A methionine on a helix lies at the center of this site, flanked by alanines and a leucine and bordered by arginines, glutamines and a glutamate. The target is a LexA repressor DNA-binding domain-containing protein from Streptomyces, and the binder is a nanobody. All complexes described here are computed models, and the binding outcomes are predicted from them, not measured.

Target sequence: MGGRAVMLIPHRTPDVEETMLPPDYQRIVAAVRQAARPVMARQVGEMLGVDVSVRAKLEPLRGRLVNRGWLRKLPDGRFTTRL

Starting nanobody: QVQLVESGGGLVQAGGSLRLSCAASGSISEYNAMGWYRQAPGKQRELVATILNAGLPTYADSVKGRFTISRDNAKNTVYLQMNSLKPEDTAVYYCRHLDIESDDSKTYWGQGTQVTVSS

Predicted complex (target, then binder):
């Protein structure tokens, strides 16, 4: 149930470490954190080495990461881990 | 511009091992990801493994547990240790360098190195 496992990620709080995220979420957060500047959704997929169809599947995961406080989405659509 | 040179390919029997290397030269930004892709005749190029600047790897399911990607940032070199090789691993292996310093990512490819696994 890989797709359904992604619906269970915790909200970011002081008690929750990044290592508690499922691996696919951890890789997305790491990719965004390691960029020199806020990154476009396309760049996240490119860093993780996924093709176009798989990149589209990352969208729900990024959305949940934003909604749960692990990423911030900027007005221009770029993503960052910085507050 | 980035130039990539792969090495380490060759002919090996099933169950054997090879180690690929890819040295990057030119205008190398510290903001990059590197990886290995492969293409067998008549098939699309597919991901094998990627590694982020800080060393976090991603693997295709078909190679997990058998292949290990690593990098040496001081030498701008990425490695792929391939163990327990199977005939289906036969392909041209391409090194990829992704420069993400700017909003427009830049992708560079090596010439490829042939890996042939005989049964």
């Amino acid at each position: 149930m890989g797709g359904r496992a992604v619906m269970l990620i915790p909200h970011r709080t002081p008690d929750v470490e990044e290592t508690m995220l499922p691996p696919d979420y951890q890789r997305i957060v790491a990719a965004v954190r390691q960029a020199a500047r806020p990154v476009m959704a396309r760049q996240v997929g490119e860093m993780l080495g996924v093709d176009v169809s798989v990149r589209a599947k990352l969208e729900p995961l990024r959305g949940r990461l934003v909604n749960r406080g692990w990423l911030r989405k900027l007005p221009d659509g770029r993503f960052t881990t910085r507050l | 511009q980035v130039q990539l040179v792969e090495s380490g390919g060759g002919l090996v029997q099933a169950g054997g091992s090879l180690r690929l290397s890819c040295a990057a030269s030119g205008s190398i930004s510290e903001y990059n990801a590197m990886g290995w892709y492969r293409q067998a005749p008549g098939k699309q190029r597919e991901l094998v493994a990627t590694i982020l600047n800080a060393g976090l790897p991603t693997y295709a399911d078909s190679v997990k547990g058998r292949f290990t990607i690593s990098r040496d940032n001081a030498k701008n070199t990425v490695y792929l240790q391939m163990n327990s090789l199977k005939p289906e691993d036969t392909a041209v292996y391409y090194c990829r360098h992704l420069d993400i310093e700017s909003d427009d990512s830049k992708t560079y490819w090596g010439q490829g190195t042939q890996v042939t696994v005989s049964s």

Numbering is sequential along each chain and follows no antibody scheme. At the start, binder Ala33, Leu52, Leu98 and Ile100 surround target Met47. CDR2 lies along the helix carrying target Arg27 to Gln34, while CDR3 makes polar contacts with target Arg37, Arg42, Gln43, Glu46 and Arg78. Each step makes replacements in the best binder so far, called the reference, and is compared with it.

Step 1 changes Asn53 to Ala, Ala54 to Gln and Leu98 to Arg. The predicted effect is strongly negative, and no reliable complex emerges. In the reference, Leu98 of CDR3 rests against target Glu46 and Met47. A charge beside that methionine may be costly, although the two CDR2 replacements near target Gln34 could also contribute.

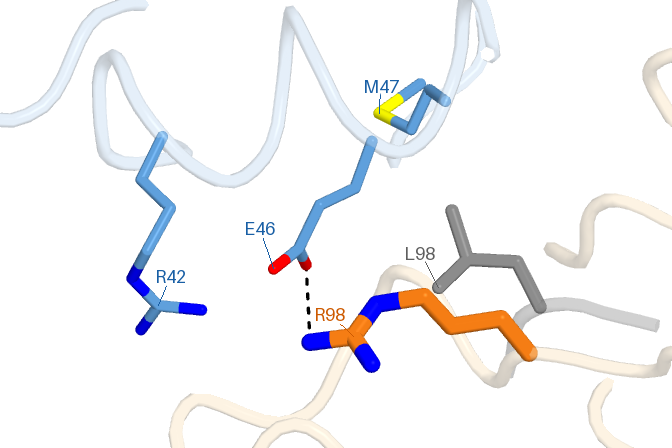
Leu98 to Arg near target Arg42, Glu46 and Met47, with the old side chain gray, the new one orange and target residues blue. The close-ups each come from a single predicted structure, whose polar contacts are dashed; a bond that most other predictions lack is treated as absent in the text.

Step 2, Tyr31 to Leu, Leu98 to Phe and Ile100 to Phe, scores far below the reference. Tyr31 in CDR1 ordinarily covers target Ala35 and Ala36, and the other two residues share target Met47. Two new rings might crowd the methionine, but the variant's placement is too uncertain to tell.

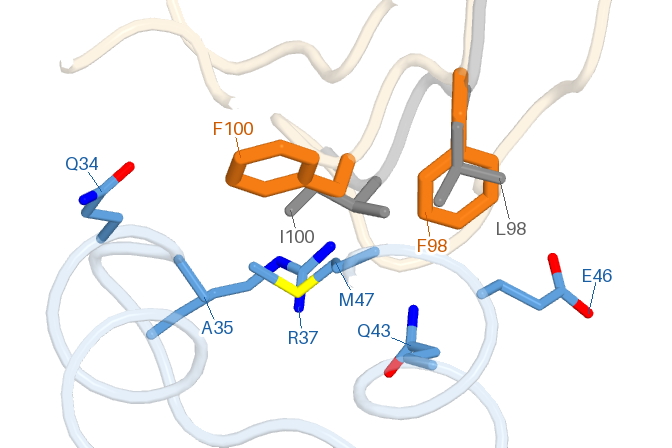
Ile100 to Phe and Leu98 to Phe, with target Ala35, Glu46 and Met47.

In step 3, Leu56 to Val, Ser102 to Thr and Asp104 to Glu have a positive predicted effect. The shorter side chain at CDR2 position 56 shifts from target Arg27 to Ala30, plausibly a better nonpolar match. In CDR3, Thr102 keeps the backbone hydrogen bond to target Gln43, and position 104 still has no lasting contact. All three replacements are carried forward, with their separate roles unresolved.

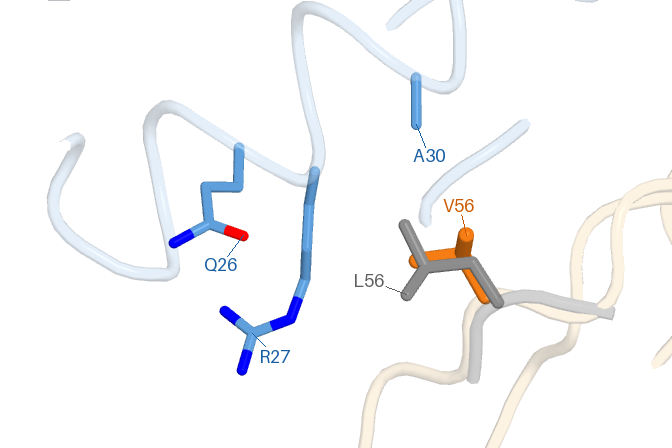
Leu56 to Val beside target Gln26, Arg27 and Ala30.

Step 4 combines Leu52 to Met, Ala54 to Gly and Glu101 to Arg, and scores far below the reference. Leu52 normally fits among target Ala30, Ala31, Gln34 and Met47, while binder positions 54 and 101 bond through their backbones to target Gln34 and Arg37. Added flexibility may unsettle CDR2, though there is no dependable model to show it.

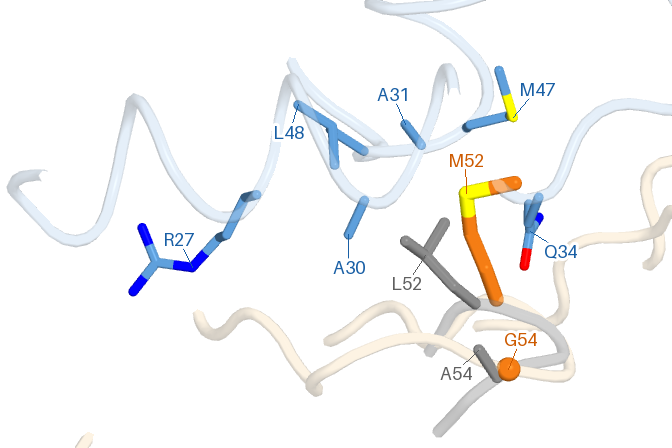
Leu52 to Met and Ala54 to Gly, overlaid on the earlier pose near target Ala31, Gln34 and Met47.

Step 5 joins Leu52 to Met with Thr58 to Phe and Lys106 to Glu. The predicted effect is strongly negative. In the reference, Thr58 leans on target Arg27, and Lys106 in CDR3 has no regular partner. The variant cannot be placed with confidence, so contacts do not explain the result.

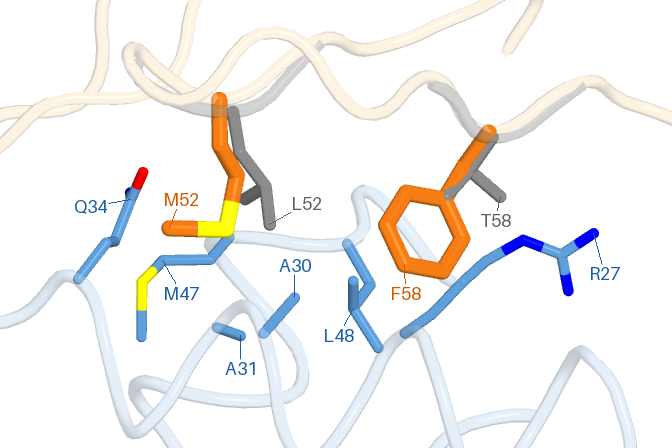
Leu52 to Met and Thr58 to Phe, overlaid on the earlier pose near target Arg27, Met47 and Leu48.

With Ile100 to Tyr and Glu101 to Arg, step 6 scores above the reference. Tyr100 retains the isoleucine's contacts with target Ala35 and Met47 and extends to Gln34 and Gln43, whereas Arg101 loses the backbone bond to target Arg37. Elsewhere, binder Ala54 gains packing against target Gln34, and binder Asn32 and Leu47 lose contacts. The ring's wider coverage is the likelier source of the gain, and both replacements are kept.

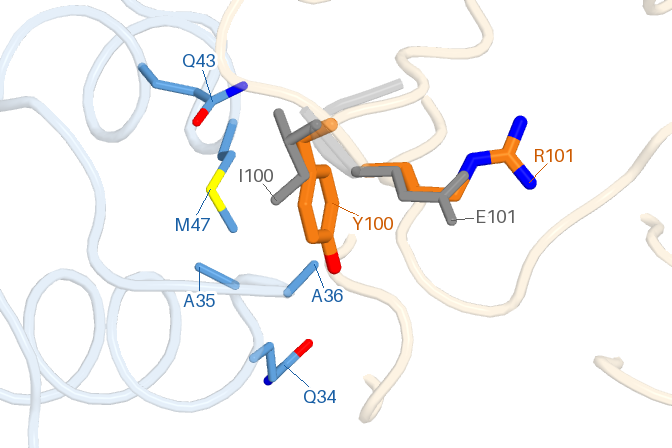
Ile100 to Tyr and Glu101 to Arg, with target Gln34, Ala35, Gln43 and Met47.

Step 7 changes Tyr31 to Trp, Thr50 to Ile, Tyr100 to Ile and Arg101 to Asp, with a strongly negative predicted effect. No trustworthy pose results. Isoleucine cannot reproduce the hydroxyl bond from Thr50 to the backbone of target Leu48, nor the reach of Tyr100, and either loss may matter.

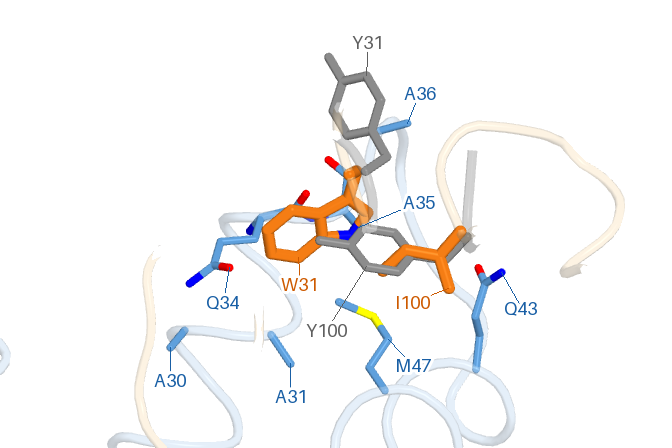
Tyr100 to Ile and Tyr31 to Trp, overlaid on the earlier pose near target Ala35, Ala36 and Met47.

Step 8 pairs Leu52 to Met with Ala54 to Gly and scores below the reference. Both positions stop packing against target Gln34, although Gly54 keeps its backbone bond there. Binder Thr50 also loses its bond to target Leu48. A looser CDR2 appears to outweigh a salt bridge gained between binder Asp103 and target Arg37.

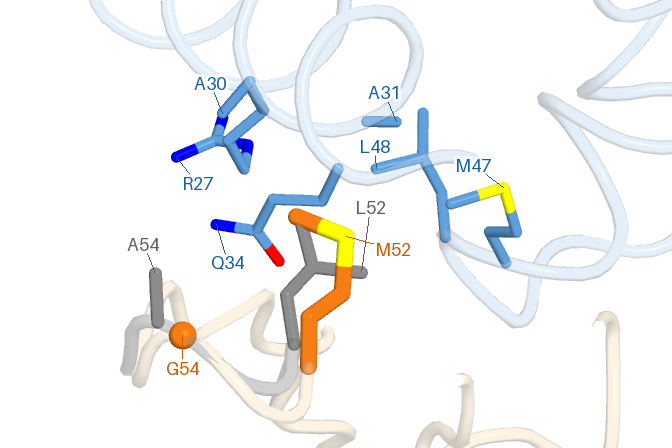
Leu52 to Met and Ala54 to Gly, with target Ala30, Ala31, Gln34 and Met47.

Step 9 changes Leu52 to Met, Pro57 to Ala, Thr58 to Phe and Lys106 to Glu. The predicted effect is positive, and the variant becomes the reference. Where threonine met only target Arg27, Phe58 also covers Ala30, Ala31 and Leu48, a nonpolar patch suited to a ring. Met52 settles against target Gln34, Ala35 and Met47, and binder Thr50 now bonds to the Met47 backbone. Ala57 and Glu106 make no persistent contact. Three of these replacements fared badly in step 5, so their value seems to depend on removing the proline, on the CDR3 changes from step 6, or on both.

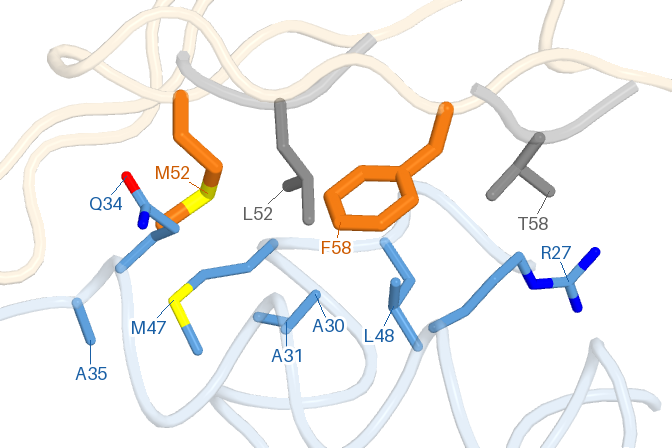
Leu52 to Met and Thr58 to Phe, with target Arg27, Ala30, Ala31, Met47 and Leu48.

Step 10, Val56 to Tyr, Tyr100 to Asn and Arg101 to Gln, scores far below this reference and yields no credible complex. In the reference, Tyr100 now lies against target Ala35, Arg37, Val39 and Met47 and bonds to the Ala35 backbone. Asparagine is probably too short to do the same, and a ring at binder position 56 may crowd target Gln34.

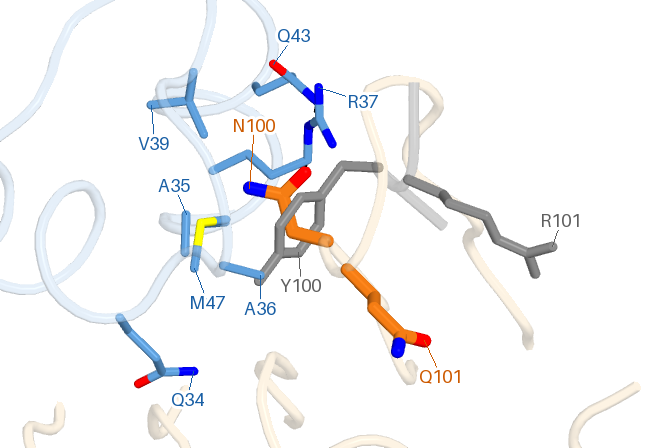
Tyr100 to Asn and Arg101 to Gln, with target Ala35, Arg37, Val39 and Met47.

For Tyr31 to Arg, Leu98 to Phe, Tyr100 to Phe and Ser105 to Thr in step 11, the predicted effect is strongly negative. The binding mode is unresolved, but Phe100 lacks the hydroxyl that bonds to target Ala35, and Arg31 would bring a like charge close to target Arg37. Both are plausible liabilities.

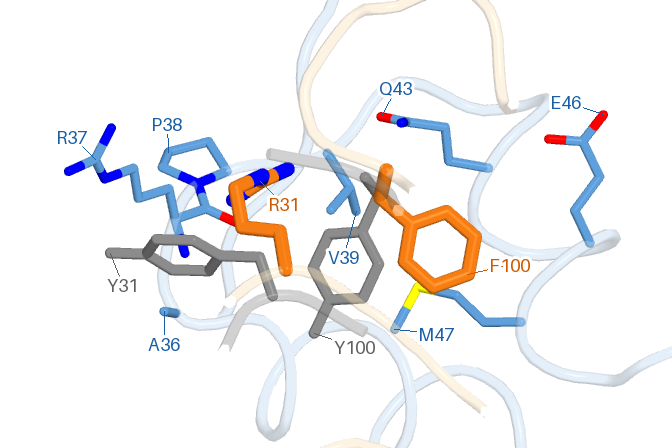
Tyr100 to Phe and Tyr31 to Arg, with target Ala36, Arg37, Val39 and Met47.

Step 12 changes Thr50 to Gly, Val56 to Gln, Tyr100 to Ile and Ser105 to His. It scores far below the reference, with no settled pose. The replacements remove the hydroxyls that bond to the backbones of target Met47 and Ala35 and to target Gln43 and Glu46, so the damage may be cumulative.

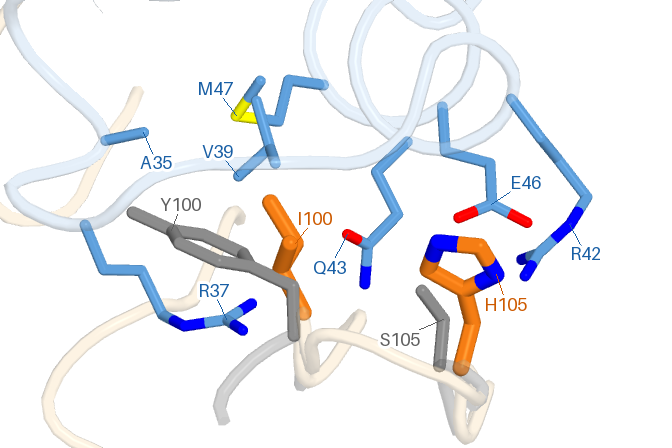
Tyr100 to Ile and Ser105 to His, overlaid on the earlier pose near target Ala35, Gln43 and Glu46.

In step 13, Phe58 to Val, Tyr100 to Phe and Ser105 to Lys have a large negative predicted effect. Valine likely covers less of the patch at target Ala30 and Ala31. Lysine could in principle pair with target Glu46 but may be too long for the serine's place. The modeled complex is too uncertain to separate these effects from the loss of the Tyr100 hydroxyl.

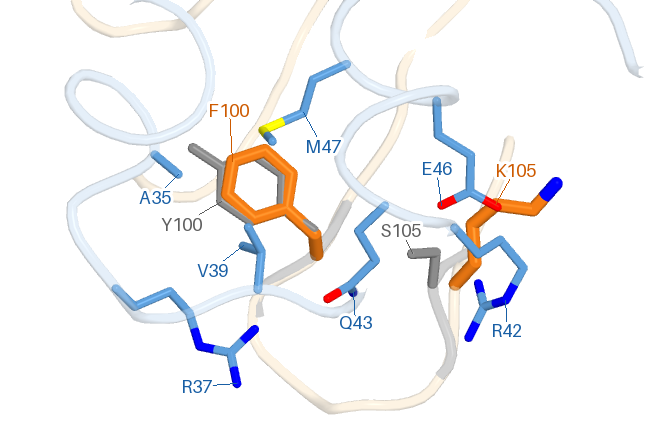
Tyr100 to Phe and Ser105 to Lys, overlaid on the earlier pose near target Ala35, Gln43 and Glu46.

Step 14 brings Thr50 to Leu, Phe58 to Tyr and Asp103 to Gln, and scores far below the reference. No convincing arrangement is found. Neutral glutamine cannot preserve the salt bridge from Asp103 to target Arg37, and leucine has no hydroxyl for the backbone of target Met47. These losses leave the effect of Tyr58 itself unknown.

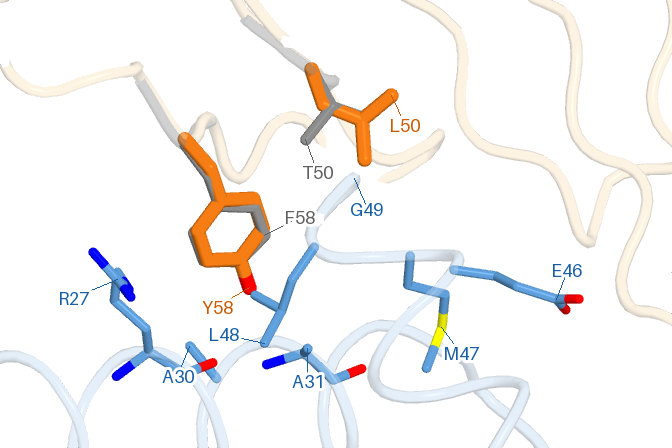
Phe58 to Tyr and Thr50 to Leu, overlaid on the earlier pose near target Arg27, Met47 and Leu48.

Step 15 changes Ala33 to Leu, Phe58 to Trp, Arg101 to Ser and Asp103 to Glu. The predicted effect is strongly negative. Leu33 in CDR1 gains packing against target Met47, and Ser101 a backbone bond to target Arg37. However, Trp58 retains only target Arg27, and Glu103 loses the salt bridge and the contact with target Met40 despite keeping its charge. Binder Tyr37 and Thr50 lose their hydrogen bonds too, suggesting that the larger side chains disturb the fit.

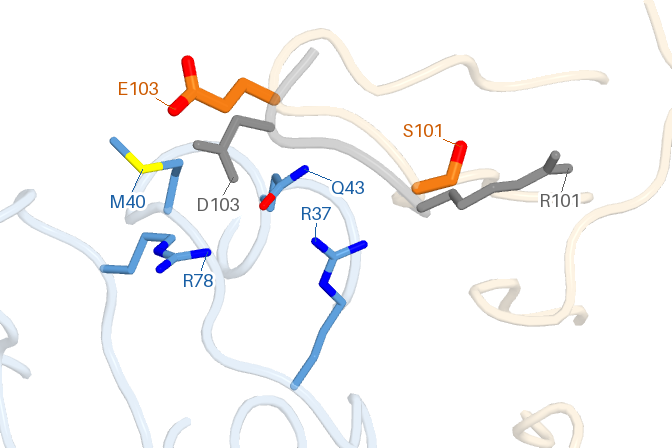
Asp103 to Glu and Arg101 to Ser, with target Arg37, Met40, Gln43 and Arg78.

Step 16, Ala54 to Ser and Arg101 to Ala, scores about level with the reference, which is retained. Ser54 adds a hydrogen bond to target Gln34 without evident benefit. Ala101 only grazes target Arg37, as the arginine does, suggesting that the long side chain contributes little.

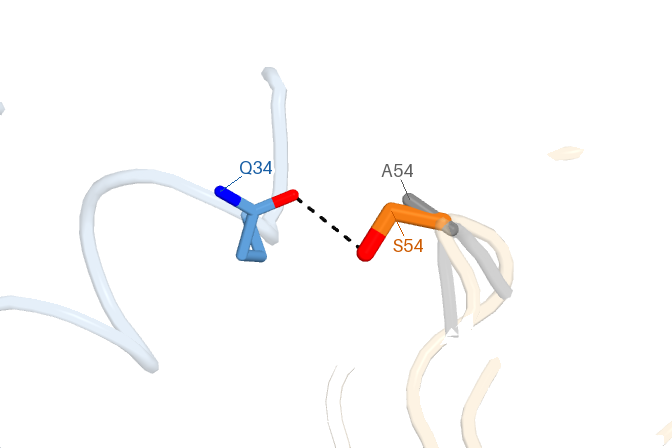
Ala54 to Ser beside target Gln34.

Step 17 combines Met52 to Leu, Phe58 to Ile, Arg101 to Glu and Glu104 to Asp, and scores far below the reference. Ile58 reaches target Arg27 and Leu48 but not Ala30 or Ala31, and binder Thr50 loses its hold on target Met47 and Leu48. Binder Val56 and Leu52 take up the two alanines, and Glu101 makes a backbone bond to target Arg37, but these gains apparently do not compensate.

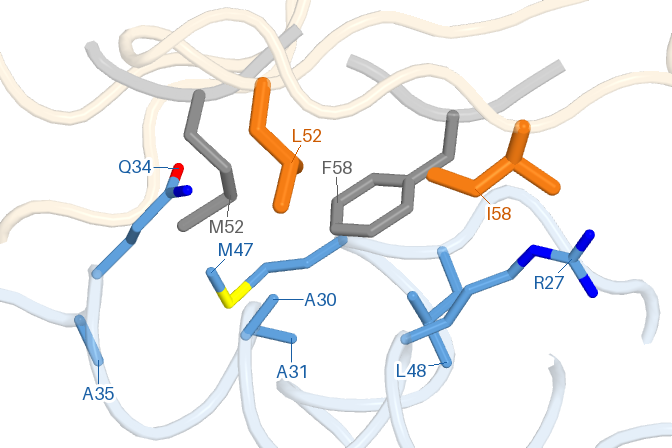
Met52 to Leu and Phe58 to Ile, with target Arg27, Ala30, Ala31, Met47 and Leu48.

With Met52 to Ser, Phe58 to Leu and Tyr100 to Glu, step 18 has a strongly negative predicted effect and gives no reliable pose. All three side chains shrink, and the two beside target Met47 become more polar, probably a poor match for that hydrophobic surface.

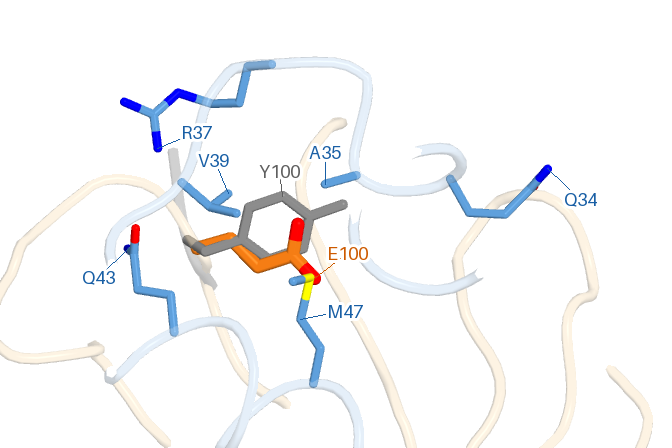
Tyr100 to Glu, overlaid on the earlier pose near target Ala35, Arg37, Val39 and Met47.

Step 19 changes Ala54 to His and Val56 to Lys, and scores far below the reference. His54 only brushes target Gln34 and Ala36, Lys56 lies against target Ala30 and Gln34, and binder Tyr100 loses its packing against target Arg37. These modest shifts do not account for so large a drop.

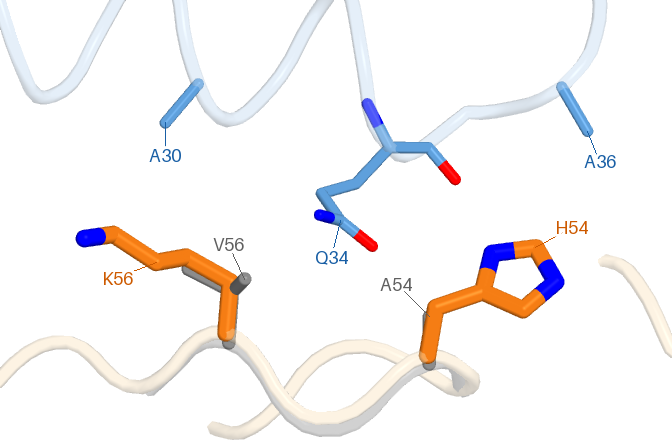
Val56 to Lys and Ala54 to His, with target Ala30, Gln34 and Ala36.

The best design overall is the one from step 9, which scores far above the start in predicted binding. It carries Leu52 to Met, Leu56 to Val, Pro57 to Ala, Thr58 to Phe, Ile100 to Tyr, Glu101 to Arg, Ser102 to Thr, Asp104 to Glu and Lys106 to Glu, and its interface is modeled with confidence.

Final nanobody: QVQLVESGGGLVQAGGSLRLSCAASGSISEYNAMGWYRQAPGKQRELVATIMNAGVAFYADSVKGRFTISRDNAKNTVYLQMNSLKPEDTAVYYCRHLDYRTDESETYWGQGTQVTVSS

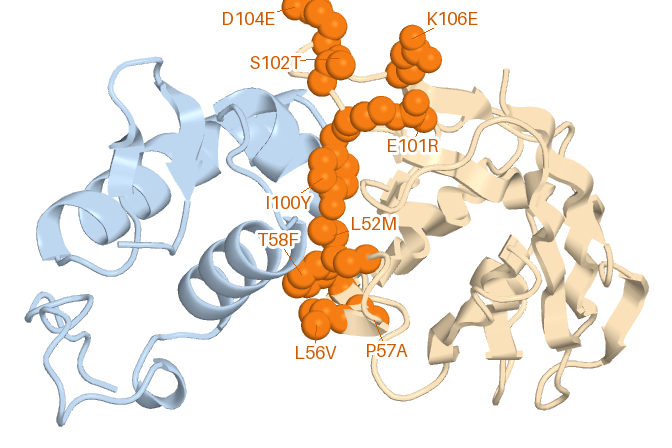
The final complex, with the target pale blue, the binder pale orange and side chains that differ from the start as orange spheres.

The predictions favor a binder that encloses target Met47 in nonpolar side chains and secures the edges with hydrogen bonds, although every step changes several residues and individual preferences remain inferences. Binder Met52 and Leu98 flank the methionine. Position 100 favors tyrosine, which combines broad packing with a bond to the backbone of target Ala35. Position 58 favors phenylalanine over target Arg27, Ala30, Ala31 and Leu48, at least when the binder also has Ala57 and Tyr100.

Around this core, the favored design keeps small hydroxyl residues at binder positions 50 and 105, an aspartate at 103 for target Arg37, Tyr31 against target Ala36 and Arg37, and framework Tyr37 at target Gly49. The side chain at binder position 101 appears to matter little. The predictions disfavor combinations that replace Tyr100 or Phe58, even with another aromatic residue, enlarge Leu98, alter Thr50, Asp103 or Ser105, or put bulky polar residues at binder positions 54 and 56.